# Tuning a helical minibinder against a GFA family protein

The starting design is a 65-residue minibinder that rests its second and third helices against a GFA family protein from Alphaproteobacteria. Every effect on binding described here comes from a calculation on a modelled structure, with nothing measured in the lab.

Target sequence: MERTAICCCGSLRVKVRGEPLRVVVCHCFQCQRRTGSVFSDNANFQRAQMIAVEGETKTFTRATERGGRMTFHFCPRCGSSVYWDFSLDPLTVGIAVGAFADPGFAKPVRSLFGVSRHHWVPDVEGAEAYLADQHGPRE

Starting binder: VEEYLEAIRERKTPAEAAQDFIDFIVYDAEGLTEEERLAALQKAFEILNNGGSVEDLEKLMEEVQ

Structure prediction before any mutation:
């Protein structure tokens, strides 16, 4: 099964084959700032599942708290951040679930950074919830 | 290490188990060179792509210890 993640204006398109490895919500402030939303919804795929990238991209690279660097690929025309990679996990790519525009997309199984979750946002039922990253305490 | 092994053992799918293995290699494994880390990640995806099981990923986790 193939899916295409698309930026707001349609010019940046990322095609993947198969199901995601994992879907993760992150409540950290960096994800909130990047998305302009109160959390991010992220799908992890093997890089080999990403079979096409069309359109122009620009990047933003930042360090993470546990080391390594995240590189976010966004559309230079509309600004949508569609996919990213992590220097310490080079065979995995993250894709914004919202860019698939599919309300039937797989639900999250992990929720990170509950310490900064907006008080009105409920936990994801059945997801493994963490106060910080996945190496910290569970909620 | 043992927290990751317990997580892997409880996974319903090889994809979830592979993600736990990758989490360990990326965030918690110590004493690995970058070459060793990449090789471990490649092995996990080879198992997954060749129809491997959760047990195969558990065994891989034990080998990198």
């Amino acid at each position: 099964m193939e899916r295409t993640a698309i930026c707001c204006c349609g010019s940046l398109r990322v095609k993947v084959r198969g199901e995601p490895l994992r879907v993760v919500v992150c409540h950290c402030f960096q994800c909130q700032r990047r998305t302009g939303s109160v959390f991010s919804d992220n799908a992890n795929f093997q890089r080999a599942q990403m079979i096409a990238v069309e359109g122009e991209t620009k990047t933003f690279t930042r360090a993470t708290e546990r080391g390594g660097r995240m590189t976010f690929h966004f559309c230079p025309r509309c600004g949508s951040s569609v996919y990213w990679d992590f220097s310490l996990d080079p065979l995995t790519v993250g894709i914004a679930v919202g860019a698939f525009a599919d309300p039937g997309f797989a639900k999250p199984v992990r929720s990170l950074f509950g310490v900064s979750r907006h008080h009105w946002v409920p936990d994801v039922e059945g997801a493994e919830a963490y106060l910080a990253d996945q190496h910290g305490p569970r909620e | 290490v043992e927290e990751y092994l317990e997580a892997i053992r409880e996974r319903k799918t090889p994809a979830e188990a592979a993600q736990d293995f990758i989490d360990f290699i990326v965030y918690d494994a110590e004493g690995l060179t970058e070459e060793e880390r990449l090789a471990a990640l490649q092995k996990a995806f080879e198992i997954l792509n060749n129809g491997g099981s959760v047990e195969d990923l558990e065994k891989l986790m034990e080998e990198v210890q």

On helix 2, binder D20 and D23 form salt bridges with target R22 and R110. Helix 3 covers a nonpolar patch made of target L21, P90 and L91, while binder Y4, on helix 1, joins Y27 and D28 around target H135. Each variant changes the best binder so far, called the parent, and is compared with it.

## E16→S

Binder E16, on helix 2, only grazes target L21 and R22. Replacing it with serine is predicted to leave binding about the same. The residue gains a backbone hydrogen bond to target R22, perhaps offset by contacts lost at Q134 and H135. The parent stays.

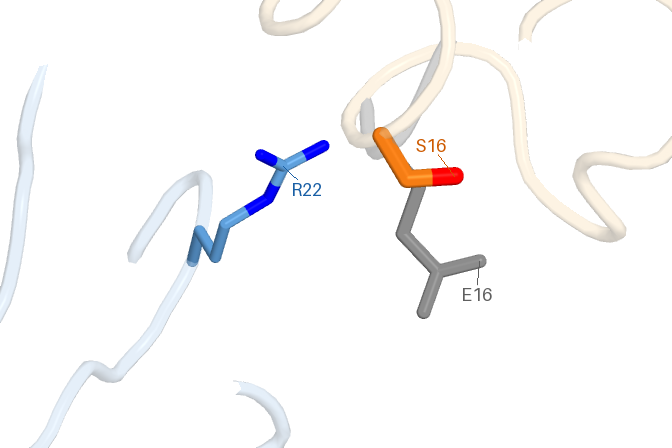
E16→S beside target R22, with the old side chain gray, the new one orange and target residues blue. Here and below, any dashes link polar atoms that lie close in one sampled model; the discussion ignores those that don't recur across predictions.

## Y4→F, D23→G and F45→M

Binder Y4 hydrogen-bonds to target H135, D23 pairs with both target arginines, and F45 on helix 3 covers target L21, Q46 and L91. Changing all three is expected to reduce affinity sharply. No reliable pose emerges, so the missing salt bridges are only one plausible cause.

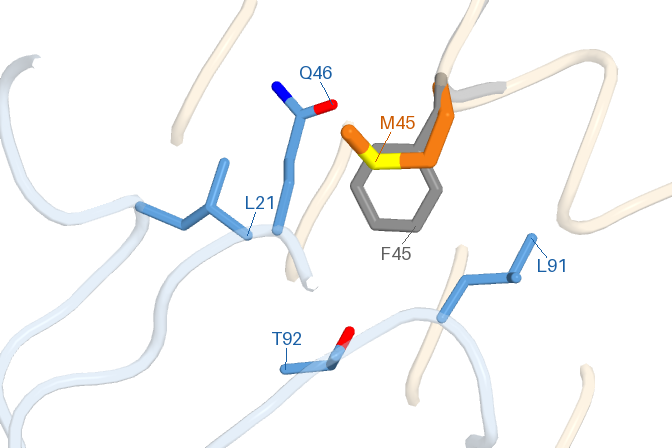
F45→M, overlaid on the parent's pose, near target L21, Q46, L91 and T92.

## E16→Q, D28→E and F45→I

These changes affect the peripheral E16, the nonpolar contact at F45, and D28, which hydrogen-bonds to target H135. Predicted binding hardly moves, and the parent is retained. E28 keeps the hydrogen bond and adds packing against H135, which may compensate for I45 no longer reaching target L21.

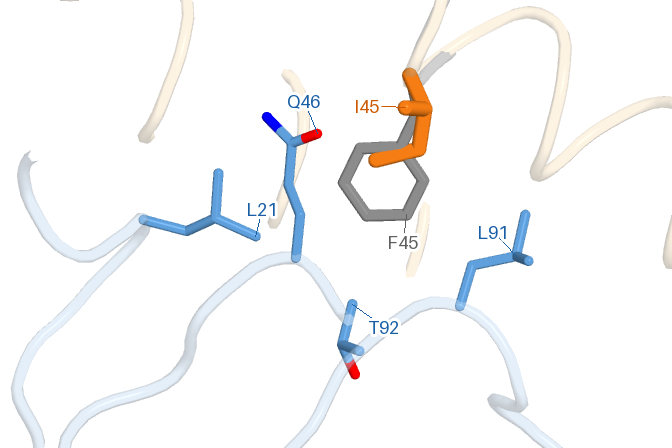
F45→I among target L21, Q46, L91 and T92.

## Y4→N, D23→M and D28→S

Here both hydrogen-bond partners of target H135 are replaced, along with the salt-bridging D23. The variant is predicted to diminish binding greatly and cannot be placed with confidence. Methionine has no charge to offer the arginines, though the other changes could also contribute.

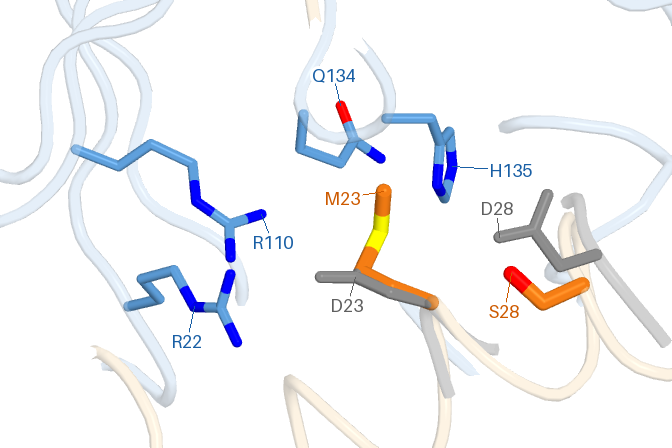
D23→M and D28→S, overlaid on the parent's pose, with target R22, R110, Q134 and H135.

## E16→H, D23→G and V26→A

Alongside E16 and D23, this variant changes V26, which nestles against target F86, L88 and D89. The combination is expected to reduce affinity steeply, again without a trustworthy pose. Every variant lacking D23 so far has behaved this way, which implicates the aspartate without isolating it.

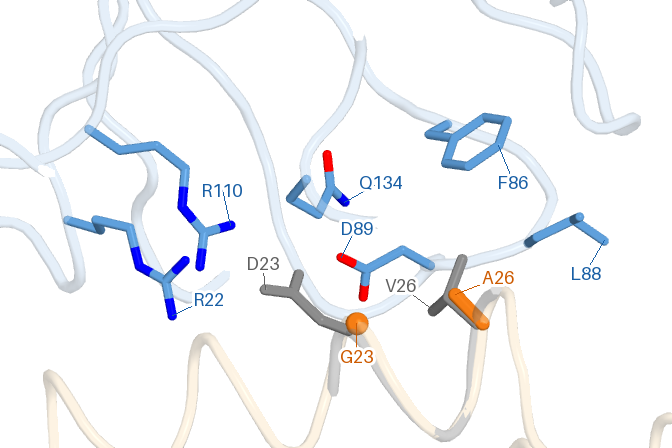
V26→A and D23→G, overlaid on the parent's pose, with target R22, F86, L88, D89 and R110.

## E16→A, Q19→S and L41→I

Binder Q19, a turn from E16, lies against target L21 and R22 and hydrogen-bonds to N44. On helix 3, L41 meets target P90. Together, the three changes are predicted to boost binding, and they are carried forward.

A16 makes a backbone hydrogen bond to target R22, S19 only brushes that arginine, and I41 shifts to target L91. Binder D23 also gains a hydrogen bond to target Q134. Smaller side chains may let helix 2 settle better, but no single change can take the credit.

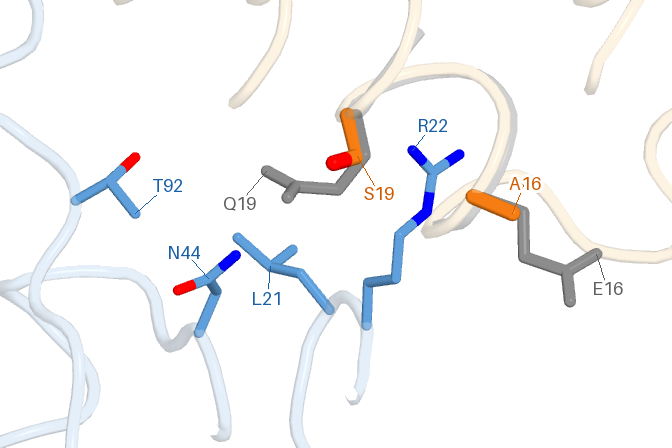
Q19→S and E16→A near target L21, R22, N44 and T92.

## S19→M

The new parent's S19 scarcely reaches target R22. Methionine in its place is expected to enhance affinity, making this variant the parent. M19 lies across target L21, R22 and N44. Its long, nonpolar side chain probably fills enough space to outweigh the polar contacts that binder A16 and D20 lose with R22.

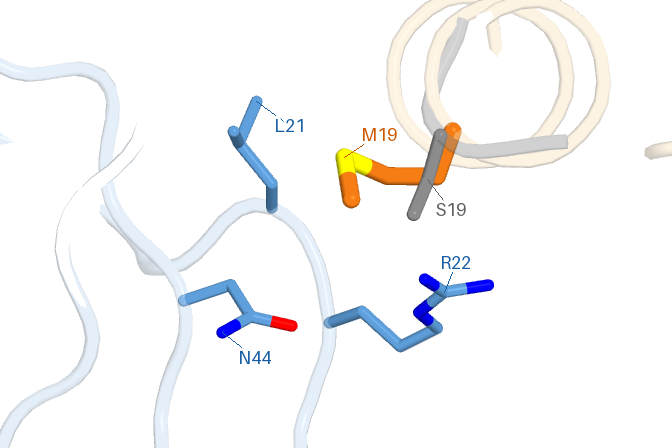
S19→M beside target L21, R22 and N44.

## A15→I, V26→M and D28→T

Along helix 2, A15 touches target L21, V26 sits against target F86, L88 and D89, and D28 hydrogen-bonds to target H135. Changing them is predicted to diminish binding substantially. I15 still meets L21, but M26 loses F86 and T28 only skims H135. Weaker support at that end of the helix may be responsible.

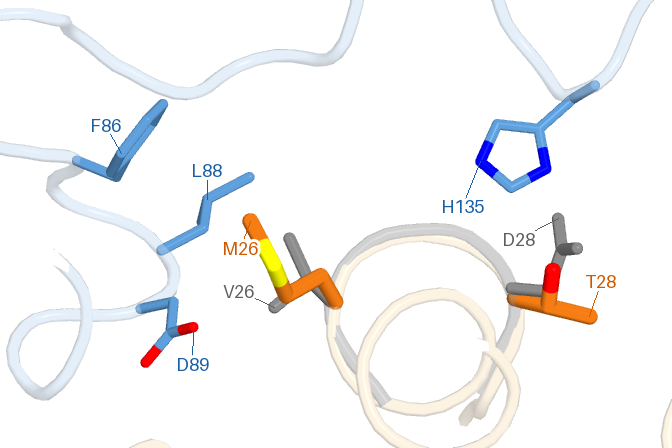
V26→M and D28→T with target F86, L88, D89 and H135.

## A15→K and I22→F

Larger side chains replace A15, beside target L21, and I22, which lightly touches target D89. The pair is expected to reduce affinity markedly. K15 adds a hydrogen bond to the backbone of target P20, but F22 finds no lasting partner and M19 loses target N44. The extra bulk may disturb the helix's fit.

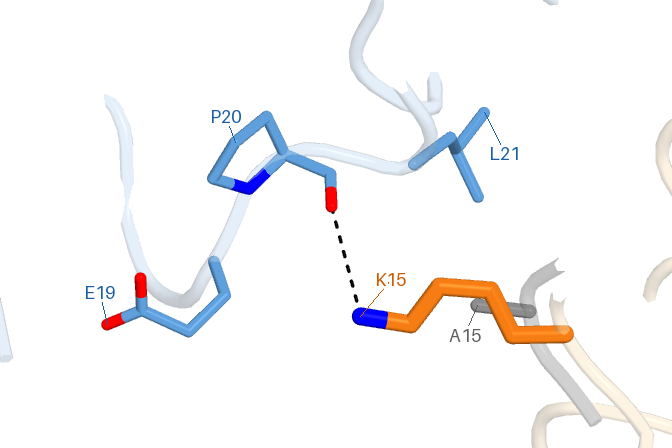
A15→K near target E19, P20 and L21.

## I41→M

Binder I41 rests against target D89 and L91. With methionine here, predicted affinity is essentially unchanged, so the parent stands. M41 moves over to target P90, apparently trading one contact surface for a comparable one.

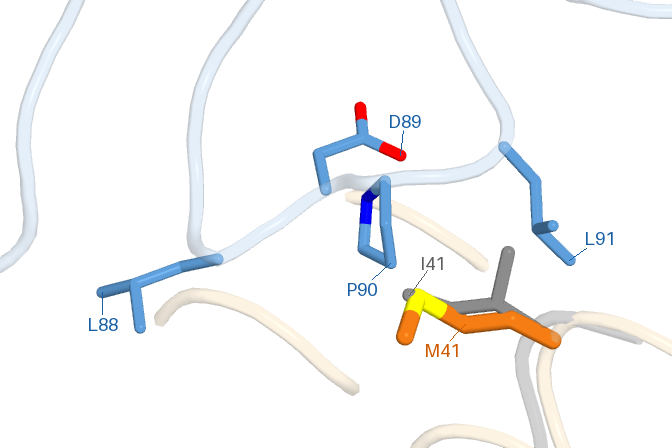
I41→M beside target L88, D89, P90 and L91.

## A7→L, I22→L and F45→L

Leucine replaces A7, which has no steady target contact, I22 at the edge of target D89, and F45 on the nonpolar patch. Binding is predicted to hold level, and the changes are not kept. L45 retains target Q46 and L91 but loses L21. A new contact between binder R37 and target L88 may help compensate.

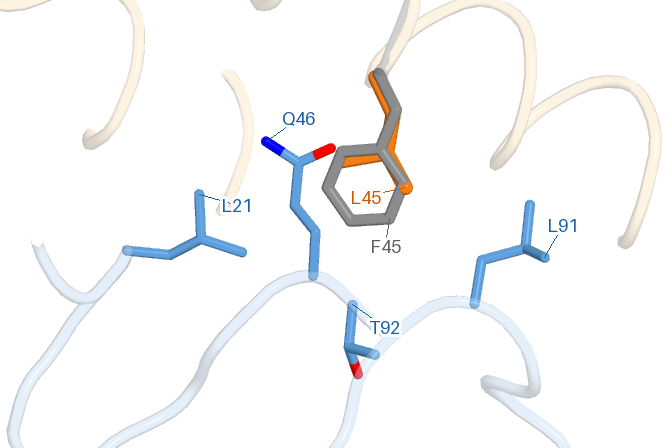
F45→L among target L21, Q46, L91 and T92.

## E3→K and I41→M

Binder E3, on helix 1, has no lasting contact with the target, while I41 touches target D89 and L91. This pair of changes is predicted to boost binding and gives the next parent.

K3 hydrogen-bonds to the backbone of target Q134, H135 and G136, and M41 again meets target P90. Since I41→M alone made little difference, lysine is the likely source of the gain. Its long side chain ends in an ammonium group well suited to a loop's exposed carbonyls.

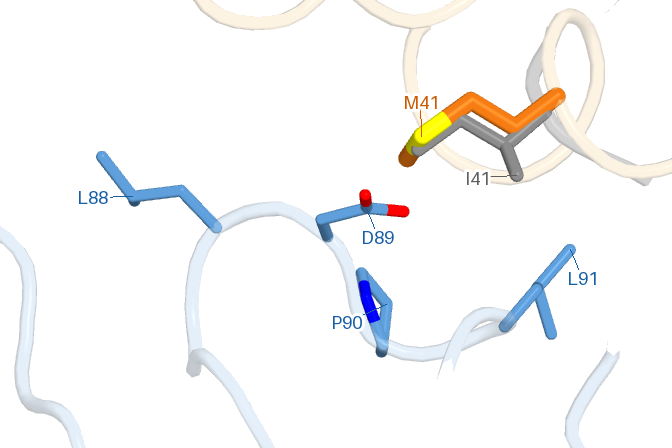
I41→M with target L88, D89, P90 and L91.

## A15→G

In this parent, A15 makes only glancing contact with target L21. Removing its methyl group is expected to reduce affinity. G15 still grazes L21, but binder K3, Y4 and D23 each lose a contact at target Q134 or H135. Glycine may loosen helix 2 and shift the pose.

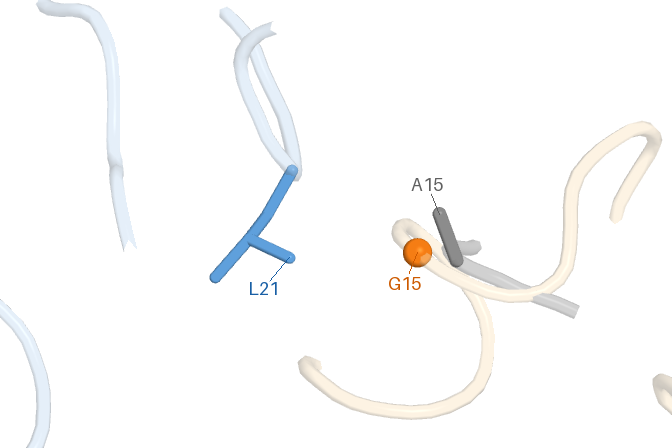
A15→G beside target L21.

## I22→L, F45→L and Q65→N

Binder I22 borders target D89, F45 covers target L21, Q46 and L91, and the terminal Q65 has no regular partner. The variant is predicted to diminish binding severely. L45 loses L21, and contacts with target Q134 and H135 thin out. Both leucines were tolerated alongside A7→L in an earlier parent, and the contacts do not fully explain the difference.

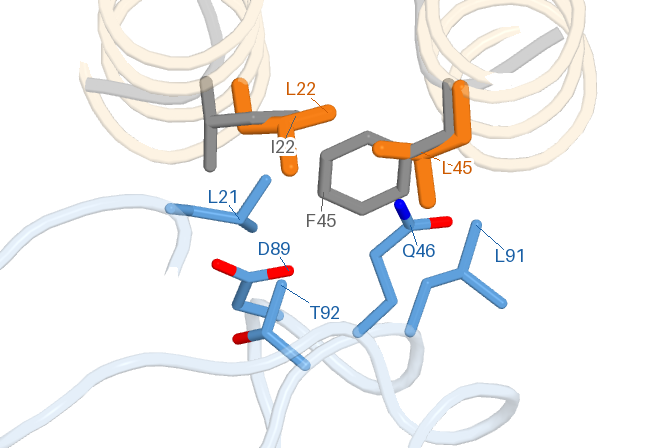
F45→L and I22→L with target L21, Q46, D89, L91 and T92.

## A15→G and V26→K

Glycine replaces A15 near target L21, and lysine replaces V26, which leans on target L88 and D89. Together they are expected to reduce affinity. K26 reaches target F86 and forms a salt bridge with D89, but binder K3 and Y4 lose their hold on target H135, possibly the greater cost.

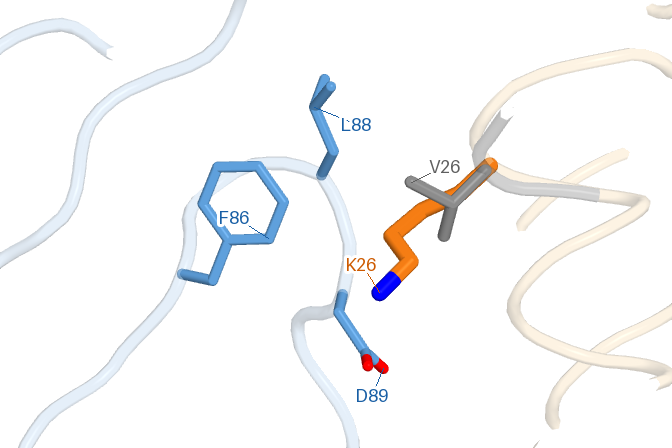
V26→K near target F86, L88 and D89.

## V26→K

Now only V26, against target L88 and D89, is changed. Lysine alone is also predicted to diminish binding. The salt bridge to D89 forms again, while contacts at target Q134 and H135 are lost. Accommodating the longer side chain may move the binder relative to that loop.

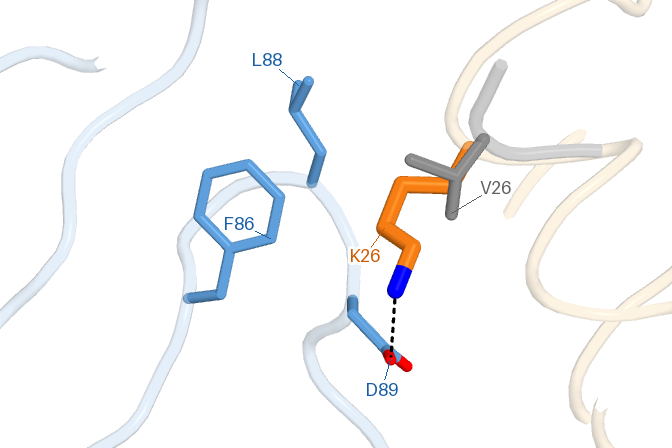
V26→K beside target F86, L88 and D89.

## A16→S

The parent's A16 has no persistent target contact. Adding a hydroxyl is expected to reduce affinity. S16 brushes target L21 and R22, while binder D23, Y27 and D28 give up contacts at target Q134 or H135. Serine favors helices less than alanine does, which may contribute, although it matched glutamate in the starting design.

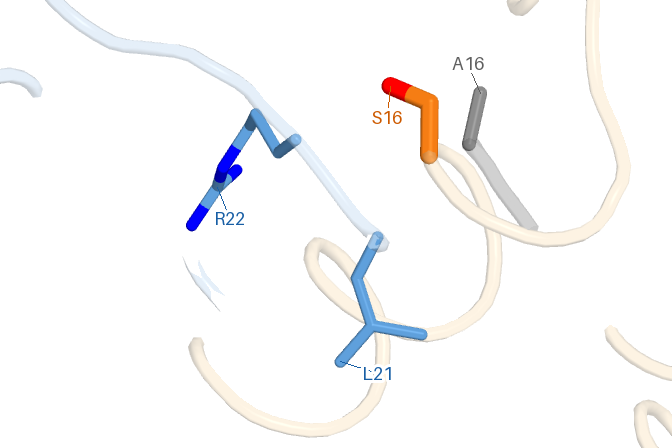
A16→S near target L21 and R22.

## The resulting design

The best design is the E3→K and I41→M variant, which also inherits A16 and M19. These changes together are predicted to boost binding greatly over the start.

Final binder: VEKYLEAIRERKTPAAAAMDFIDFIVYDAEGLTEEERLAAMQKAFEILNNGGSVEDLEKLMEEVQ

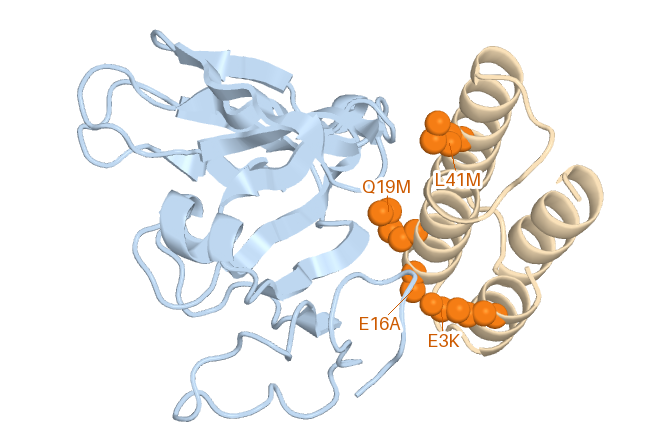
The final complex, with the target pale blue, the binder pale orange and changed side chains as orange spheres.

## What this target wants

The predictions favor an acidic center on helix 2, with binder D23 bridging target R22 and R110, and D20 also pairing with R110. Around it they favor nonpolar side chains: M19 against target L21 and R22, a compact V26 by target L88, and L38, M41 and F45 over target P90 and L91. Position 41 accepts isoleucine or methionine about equally.

At the target's Q134–G136 loop, the favored arrangement has K3 donating hydrogen bonds to the backbone while Y4, Y27 and D28 surround target H135. Alanine is preferred to glycine at binder position 15 and to serine at 16.

The predictions argue against lysine at position 26. They also discourage removing D23 or adding bulk at 15, though those were tested only in combination. A new local contact, even a salt bridge, does not ensure better predicted binding when contacts elsewhere are lost.